# Shaping a minibinder against EgtD

A tryptophan, its broad ring presented on a strand, marks this site on the histidine-specific methyltransferase EgtD. The site also takes in neighbouring strands, loops and helices, and facing it is a 73-residue minibinder. All structures and binding effects here are computed, not measured, and may be mistaken.

The target sequence: MLIGIDLQKDVSVIEAAYNDGEGVTAAFNLNMLARINRELDGNFNLNRFEHQANYNDIEHRIEITIQSLQEQTVQVGDHAIEFAAGEEILTEYSHKYTIEGFAEFAETYGFSLHHHWTDSQNYFGVLHLVVEGATS

The starting binder: QSREELIYEIGELFLDAMENDDSKAVDLARKKKKELRKLAVEKNLDLDSFRVVRVKVKYDGKPIVVIFNLNAI

Backbone model:
């Protein structure tokens, strides 16, 4: 099997990728609120929320939240949800790997790393994993 | 270009990296992955459904499974 993984890199590079100038990551994150509005009869006003992405250098992961910009109440179906100004909703963690660290992790599940390839900046890796004890 | 076409193209680029020992295919796969994210936002698609993408690409007459996380960068 071939698996793509995101590699560890400078904190500033990671945070810039999750806070891109085109706002694609912010839109991707905030889409959770739009989905709640559509699917669960929510009334989130997305203009009153902001994408946040901060790297946790202890856990080696980006921590992605949606921050309420003001005190507000949102209805979701029959439920009223109150938000304080600055209150954050955790939406995602995304772990960043080393090739060696991922290979050790995969080995605990019975996979051997046979080969890998990275992009020119070493930000992304493609790993060829094979069931341990199998060849080719 | 459809979502399914982009997913298959990313899978083919992973396979190209393996078959040709070509890190340039990884550069292209990363760019296509970003394009797929942009499409998902434009289509207002469910993020949880696209968090882990799995595709089978044809390799020497048999499938190889390609896996990547759409939310990871």
């Amino acid at each position: 099997m071939l698996i793509g993984i995101d590699l560890q890199k400078d904190v500033s590079v990671i945070e810039a990728a999750y806070n891109d100038g085109e706002g694609v990551t912010a839109a991707f994150n905030l889409n959770m609120l739009a989905r709640i509005n559509r699917e669960l009869d929510g009334n989130f006003n997305l203009n009153r929320f902001e994408h946040q992405a901060n790297y946790n250098d202890i856990e080696h992961r980006i921590e992605i939240t949606i921050q309420s910009l003001q005190e507000q109440t949102v209805q979701v179906g029959d439920h009223a949800i109150e938000f304080a100004a600055g209150e954050e909703i955790l939406t995602e963690y995304s772990h960043k790997y080393t090739i060696e660290g991922f290979a050790e992790f995969a080995e605990t599940y019975g996979f051997s790393l046979h080969h890998h390839w990275t992009d020119s900046q070493n930000y992304f890796g493609v790993l060829h994993l094979v069931v341990e004890g199998a060849t080719s | 270009q459809s979502r399914e076409e982009l997913i298959y193209e990313i899978g083919e680029l992973f396979l190209d990296a393996m078959e040709n020992d070509d890190s340039k295919a990884v550069d292209l796969a990363r760019k296509k992955k970003k394009e797929l994210r942009k499409l998902a936002v434009e289509k207002n698609l469910d993020l949880d459904s696209f968090r882990v993408v799995r595709v089978k690409v044809k390799y020497d007459g048999k499938p190889i499974v390609v896996i990547f996380n759409l939310n990871a960068i």

Each round makes one or more substitutions in the baseline, the best binder so far.

## Around the tryptophan

If I introduce D21N, does predicted binding go down? No, it holds steady, and the baseline stays. In a binder loop, Asp21 hydrogen-bonds to the target's Trp117. Asparagine keeps that bond, so the negative charge appears dispensable.

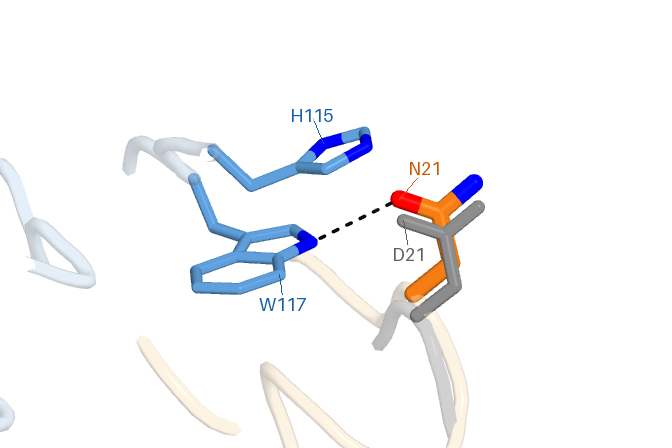
D21N beside the target's His115 and Trp117, with the old side chain gray, the new one orange and target residues blue. Dashes in these pictures mark polar contacts in a single prediction; the text goes by what most predictions agree on, which may be fewer bonds.

Does F14Y+V26L+A72G make the binder stickier? No, it is predicted to be far less sticky, so the set is dropped. In the binder's first helix, Phe14 touches the target's Leu2, Gly4, Phe124 and Val126; tyrosine keeps only the latter pair. Leu26, in the second helix, adds a contact with the target's Phe124, while Gly72 hardly reaches the target. A hydroxyl may suit this greasy patch poorly, but any of the three could be responsible.

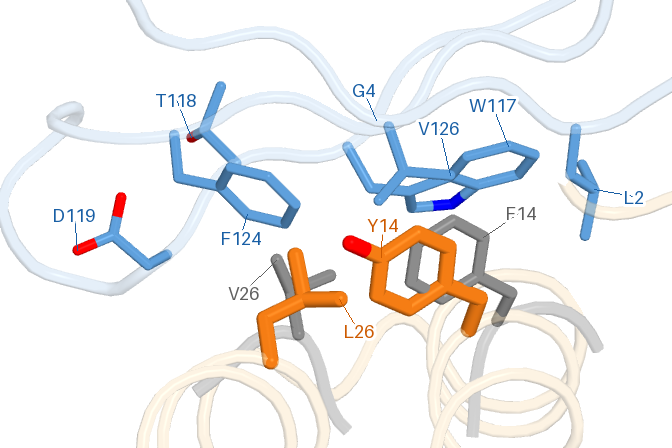
V26L and F14Y with the target's Leu2, Gly4, Trp117, Phe124 and Val126.

Can you tell whether M18L+V26I+F68W improves or worsens binding? It worsens the prediction greatly and is discarded. The binder's Leu18 keeps methionine's partners, and Trp68 only grazes the target's Gly4, as phenylalanine does. Isoleucine at binder position 26 loses valine's contact with Trp117, making it a suspect, though not a proven one.

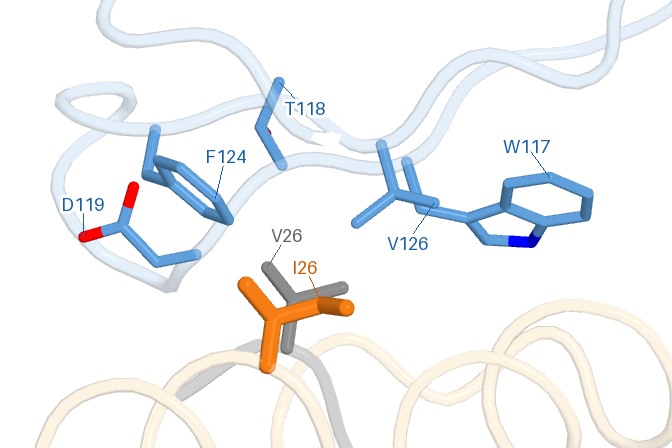
V26I with the target's Trp117, Thr118, Asp119, Phe124 and Val126.

## The loops and the paired strand

If I introduce L45Y, does predicted binding drop? No, it goes up, giving a new baseline. Either residue in this binder loop hydrogen-bonds to the target's Asn31 through its backbone, so the ring's own contacts don't explain the gain. Elsewhere, the binder's Arg30 picks up the target's Asp119 and Gln121, hinting at an indirect effect.

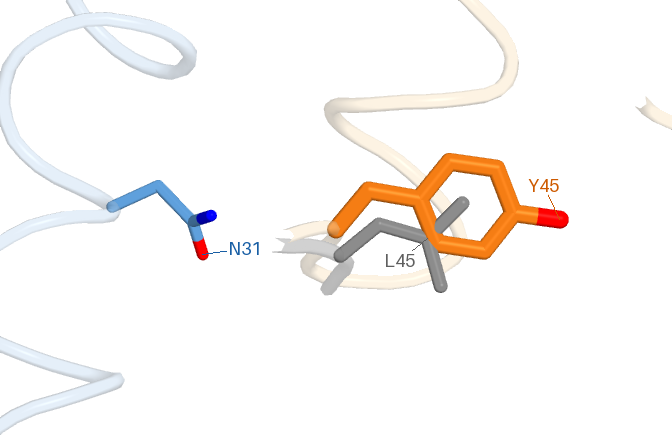
L45Y near the target's Asn31.

Does V65L make the binder stickier? No, it is predicted to be about equally sticky, and valine stays. This binder strand residue pairs with the target's Leu2, backbone to backbone. Leucine preserves the pairing and also touches the target's Met1, to no evident benefit.

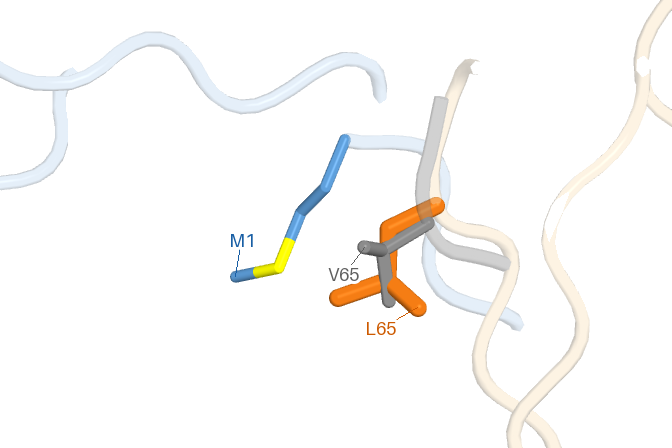
V65L beside the target's Met1.

Does S23N+R37F+A72P improve or worsen binding? It improves the prediction, and all three join the baseline. In the binder's second helix, Asn23 keeps serine's hydrogen bond to the target's Thr118 backbone. Where Arg37 touches only the target's Phe28, Phe37 also covers Val24 and Thr25. Near the binder's tip, Pro72 still rests against the target's Ala17 and Tyr18, though its backbone bond to Tyr18 goes. Wider nonpolar coverage and a stiffer loop could both help, but the credit belongs to the set.

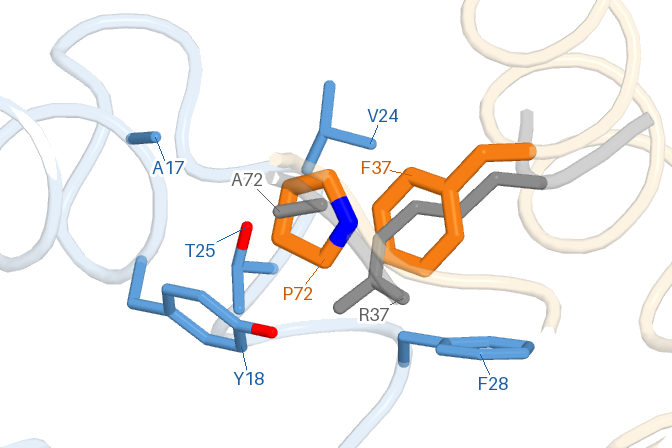
A72P and R37F with the target's Ala17, Tyr18, Val24, Thr25 and Phe28.

If I introduce F14L+N71T+I73Y, does predicted binding go down? Yes, it drops, and the baseline is unchanged. Of phenylalanine's target partners, Leu14 retains only Val126. The binder's Thr71 bonds to the target's Asp6 but loses Ser94, and its terminal Tyr73 gives up Lys9 and Ile14 while reaching Val13. The smaller side chain at 14 may leave a gap, although the other substitutions could matter too.

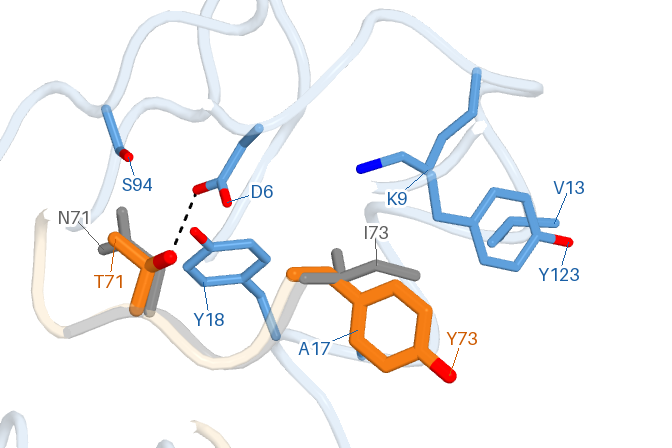
I73Y and N71T with the target's Asp6, Lys9, Val13, Ala17, Tyr18, Ser94 and Tyr123.

Is the binder stickier with L70V? No, the prediction is about the same, so leucine remains. Neither side chain at this binder loop position holds a consistent target contact here, so shortening it probably costs little.

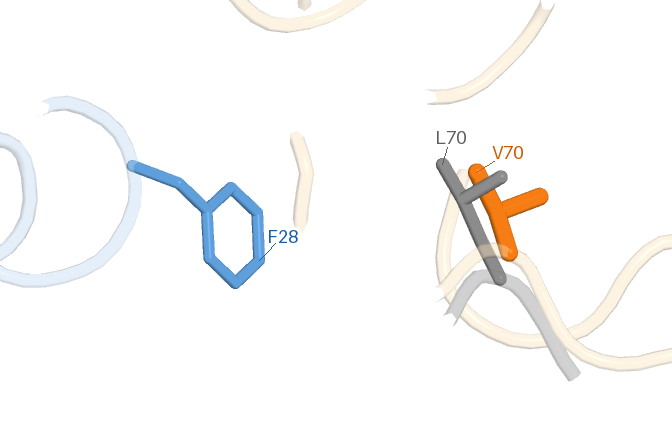
L70V near the target's Phe28.

Can you tell whether I64V helps or hurts? Neither; it looks neutral in the prediction and is not kept. Both residues reach the target's Leu2 from the binder strand, suggesting that isoleucine's extra carbon is unnecessary.

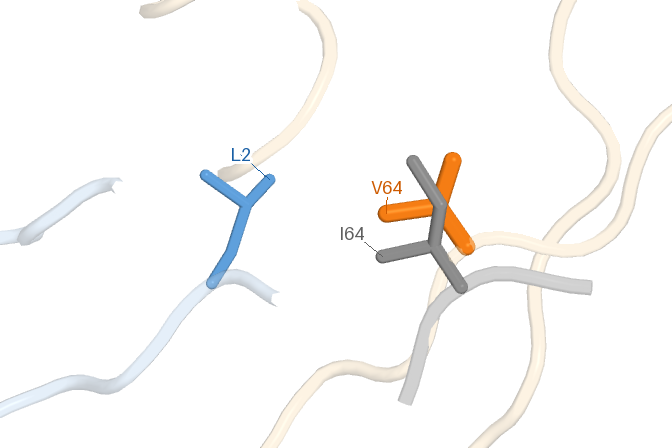
I64V against the target's Leu2.

If I introduce L47I, does binding fall? No, it is expected to hold steady, and the baseline stands. From a binder loop, either isomer lies against the target's Phe28. Nonpolar character seems to matter more here than branching.

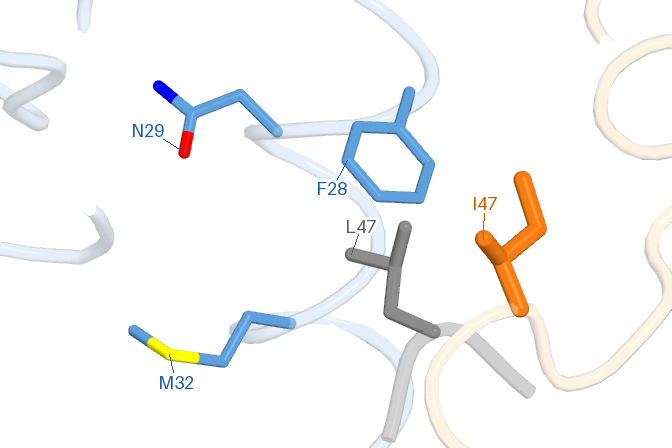
L47I with the target's Phe28, Asn29 and Met32.

## The polar margins

Does R30M+N44G+I73V make the binder stickier? No, it is modelled as about equally sticky and is set aside. In the binder's second helix, Met30 gives up arginine's salt bridge to the target's Asp119 and hydrogen bond to Gln121, but still touches Tyr123 and Phe124. The binder's Gly44 loses a hydrogen bond to the target's Asn31, and Val73 keeps most of isoleucine's contacts. Polar bonds near water often yield little net benefit, which may explain the tolerance.

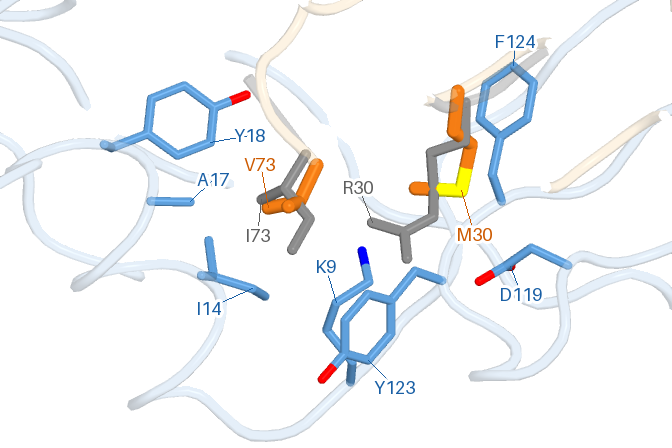
I73V and R30M with the target's Lys9, Ile14, Ala17, Tyr18, Asp119, Tyr123 and Phe124.

Does R30M alone improve or worsen binding? Neither; the prediction looks neutral, and arginine stays. Methionine again lies along the target's Tyr123 and Phe124 without the polar bonds. The useful part of the binder's Arg30 may therefore be its long carbon stem.

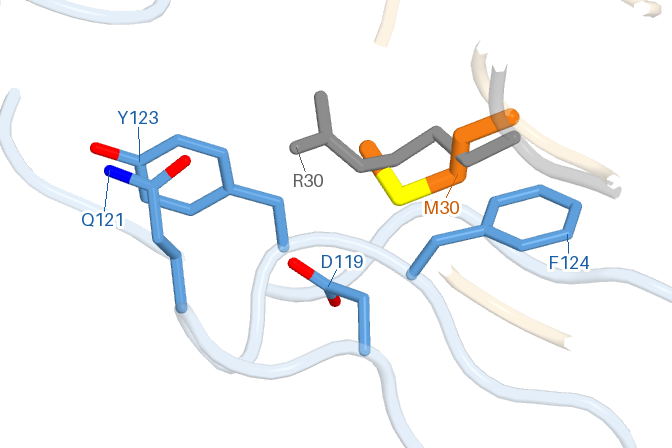
R30M with the target's Asp119, Gln121, Tyr123 and Phe124.

If I introduce D48E, does predicted binding go down? No, it holds level, leaving the baseline as it is. In this baseline, the binder's loop residue Asp48 forms a salt bridge with the target's Arg35, whereas glutamate finds no lasting partner. That bridge apparently contributes little.

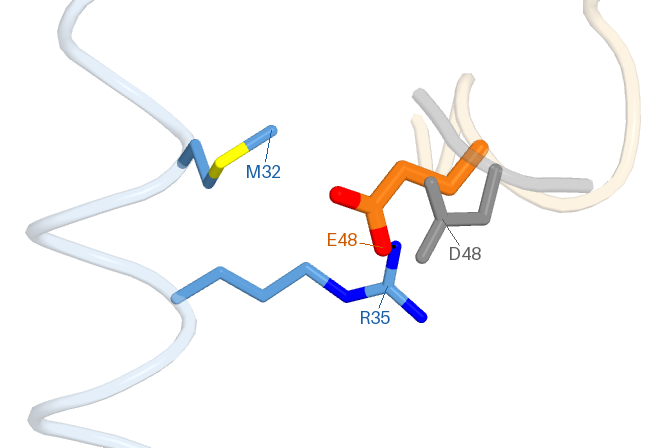
D48E near the target's Met32 and Arg35.

Does I73T make the binder stickier? No, about equally sticky by prediction, so isoleucine is retained. At the binder's tip, threonine loses the target's Ile14 and Tyr123, keeps Ala17 and Tyr18, and hydrogen-bonds to Lys9. The polar gain may offset the lost nonpolar contact.

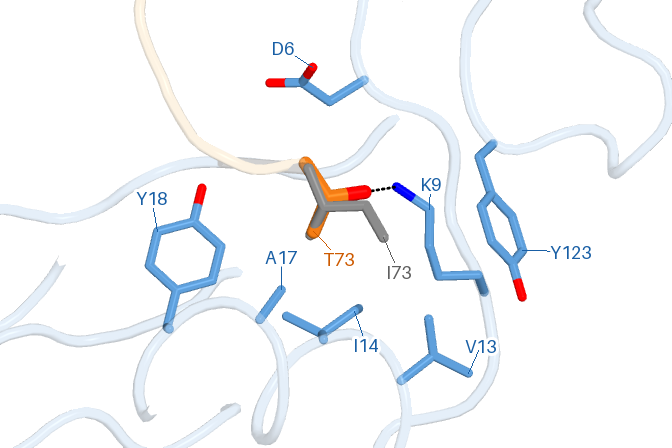
I73T with the target's Lys9, Ile14, Ala17, Tyr18 and Tyr123.

## The target's sheet and the helix beside it

Can you tell whether V66L+I67L+F68N improves or worsens binding? It worsens the prediction and is dropped. In the baseline, the binder's Val65 and Ile67 pair their backbones with the target's Leu2 and Gly4. Now Leu66 and Asn68 do the pairing, while Leu67 scarcely meets the target. The strand appears to slip out of register, perhaps because the valine and isoleucine it loses are especially good strand formers.

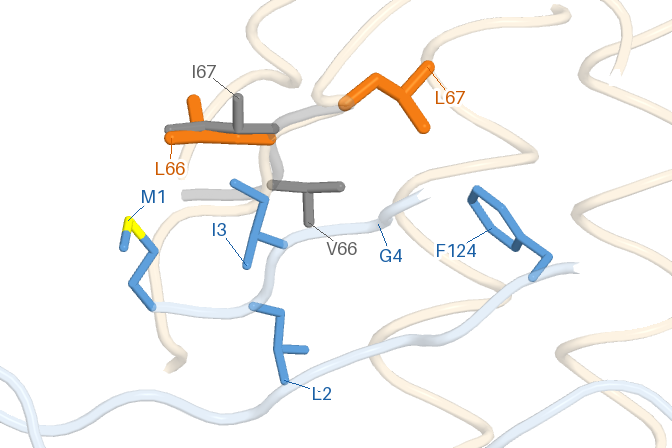
V66L and I67L with the target's Met1, Leu2, Ile3, Gly4 and Phe124.

If I introduce M18L by itself, does predicted binding drop? No, it holds steady, and methionine stays. From the binder's first helix, both residues touch the target's Leu2, Trp117 and His128. This suggests that the large loss with M18L+V26I+F68W comes from its other substitutions.

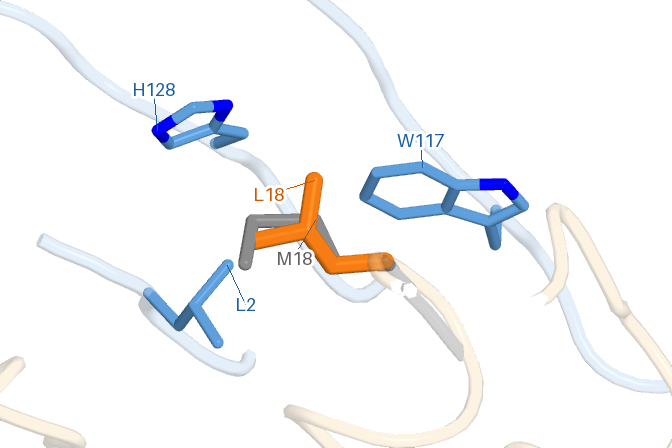
M18L with the target's Leu2, Trp117 and His128.

Is the binder stickier with V26Q? No, it is predicted to be far less sticky, and valine is kept. The binder's Val26 nestles among the target's Trp117, Thr118, Asp119, Phe124 and Val126. Glutamine loses both aromatic partners, and the binder's Arg30 also leaves Phe124. A longer, polar side chain probably fits this snug, largely nonpolar spot badly.

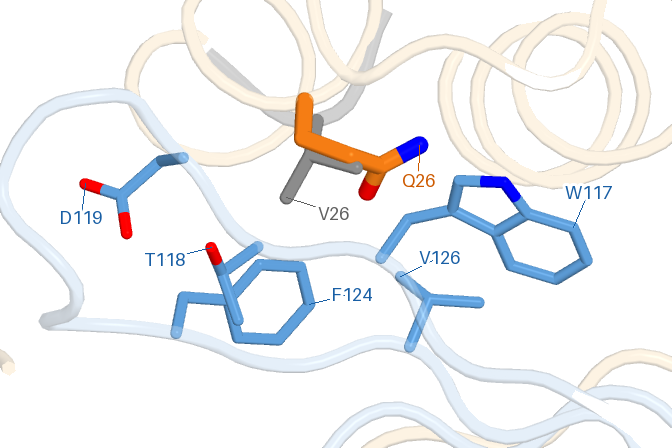
V26Q with the target's Trp117, Thr118, Asp119, Phe124 and Val126.

Does V41A improve or worsen binding? It improves the prediction and enters the baseline. Late in the binder's second helix, alanine gives up valine's contact with the target's Val24, keeps Phe28, and gains a backbone hydrogen bond to Asn31. The binder's Asn44 and Tyr45 now bond to the target's Arg35, while Asp46 loses its salt bridge there. A smaller side chain may let the helix and following loop settle closer.

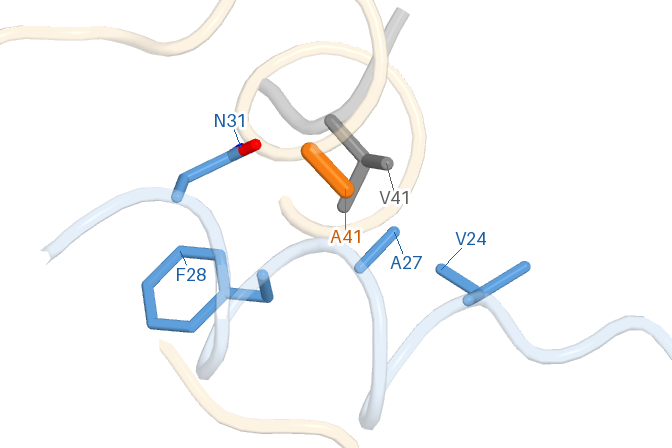
V41A with the target's Val24, Ala27, Phe28 and Asn31.

If I introduce V26L alone, does predicted binding go down? Yes, it drops, so valine stays. Leucine still touches the target's Trp117 but loses Phe124, and the binder's Ala17, Asp27 and Arg30 each shed a contact. Since leucine is nonpolar too, size is the likelier problem: every replacement tried here is larger than valine.

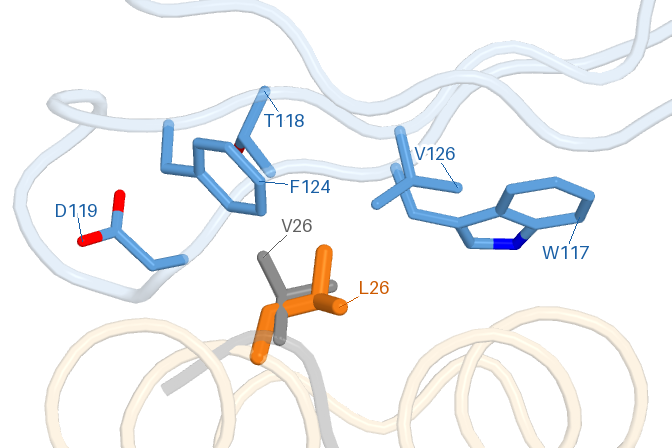
V26L with the target's Trp117, Thr118, Asp119, Phe124 and Val126.

## What the target asks of a binder

The best design carries S23N+R37F+V41A+L45Y+A72P. It is predicted to bind far better than the start, with a confidently modelled interface.

Its sequence: QSREELIYEIGELFLDAMENDDNKAVDLARKKKKELFKLAAEKNYDLDSFRVVRVKVKYDGKPIVVIFNLNPI

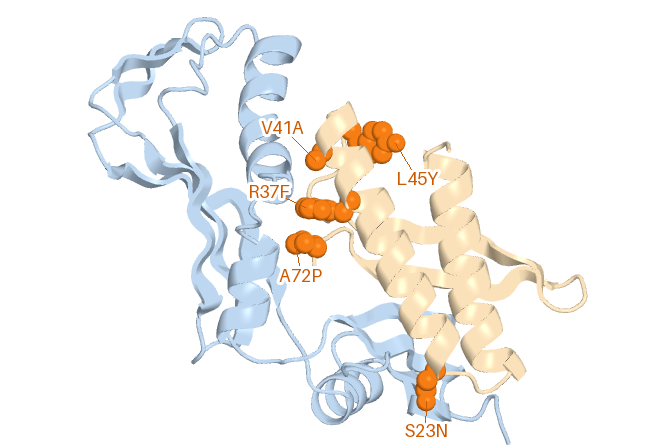
The final complex, with the target pale blue, the binder pale orange and side chains that differ from the start as orange spheres.

The predictions favor a close nonpolar fit around the target's Trp117, Phe124 and Val126. That means valine at binder position 26, methionine or leucine at 18, and probably phenylalanine at 14, whose replacements appear only in combinations. They also favor a binder strand whose Val65 and Ile67 pair with the target's Leu2 and Gly4.

Against the target's Phe28, the predictions favor a small alanine at binder position 41 and accept leucine or isoleucine at 47, with tyrosine nearby at 45. Phe37 is favored as part of a set with Asn23 and Pro72. Binder positions 21, 30, 48 and 73 tolerate the single substitutions tried, and the salt bridges at 30 and 48 look optional. Above all, the predictions argue against enlarging position 26 or shifting the strand's register.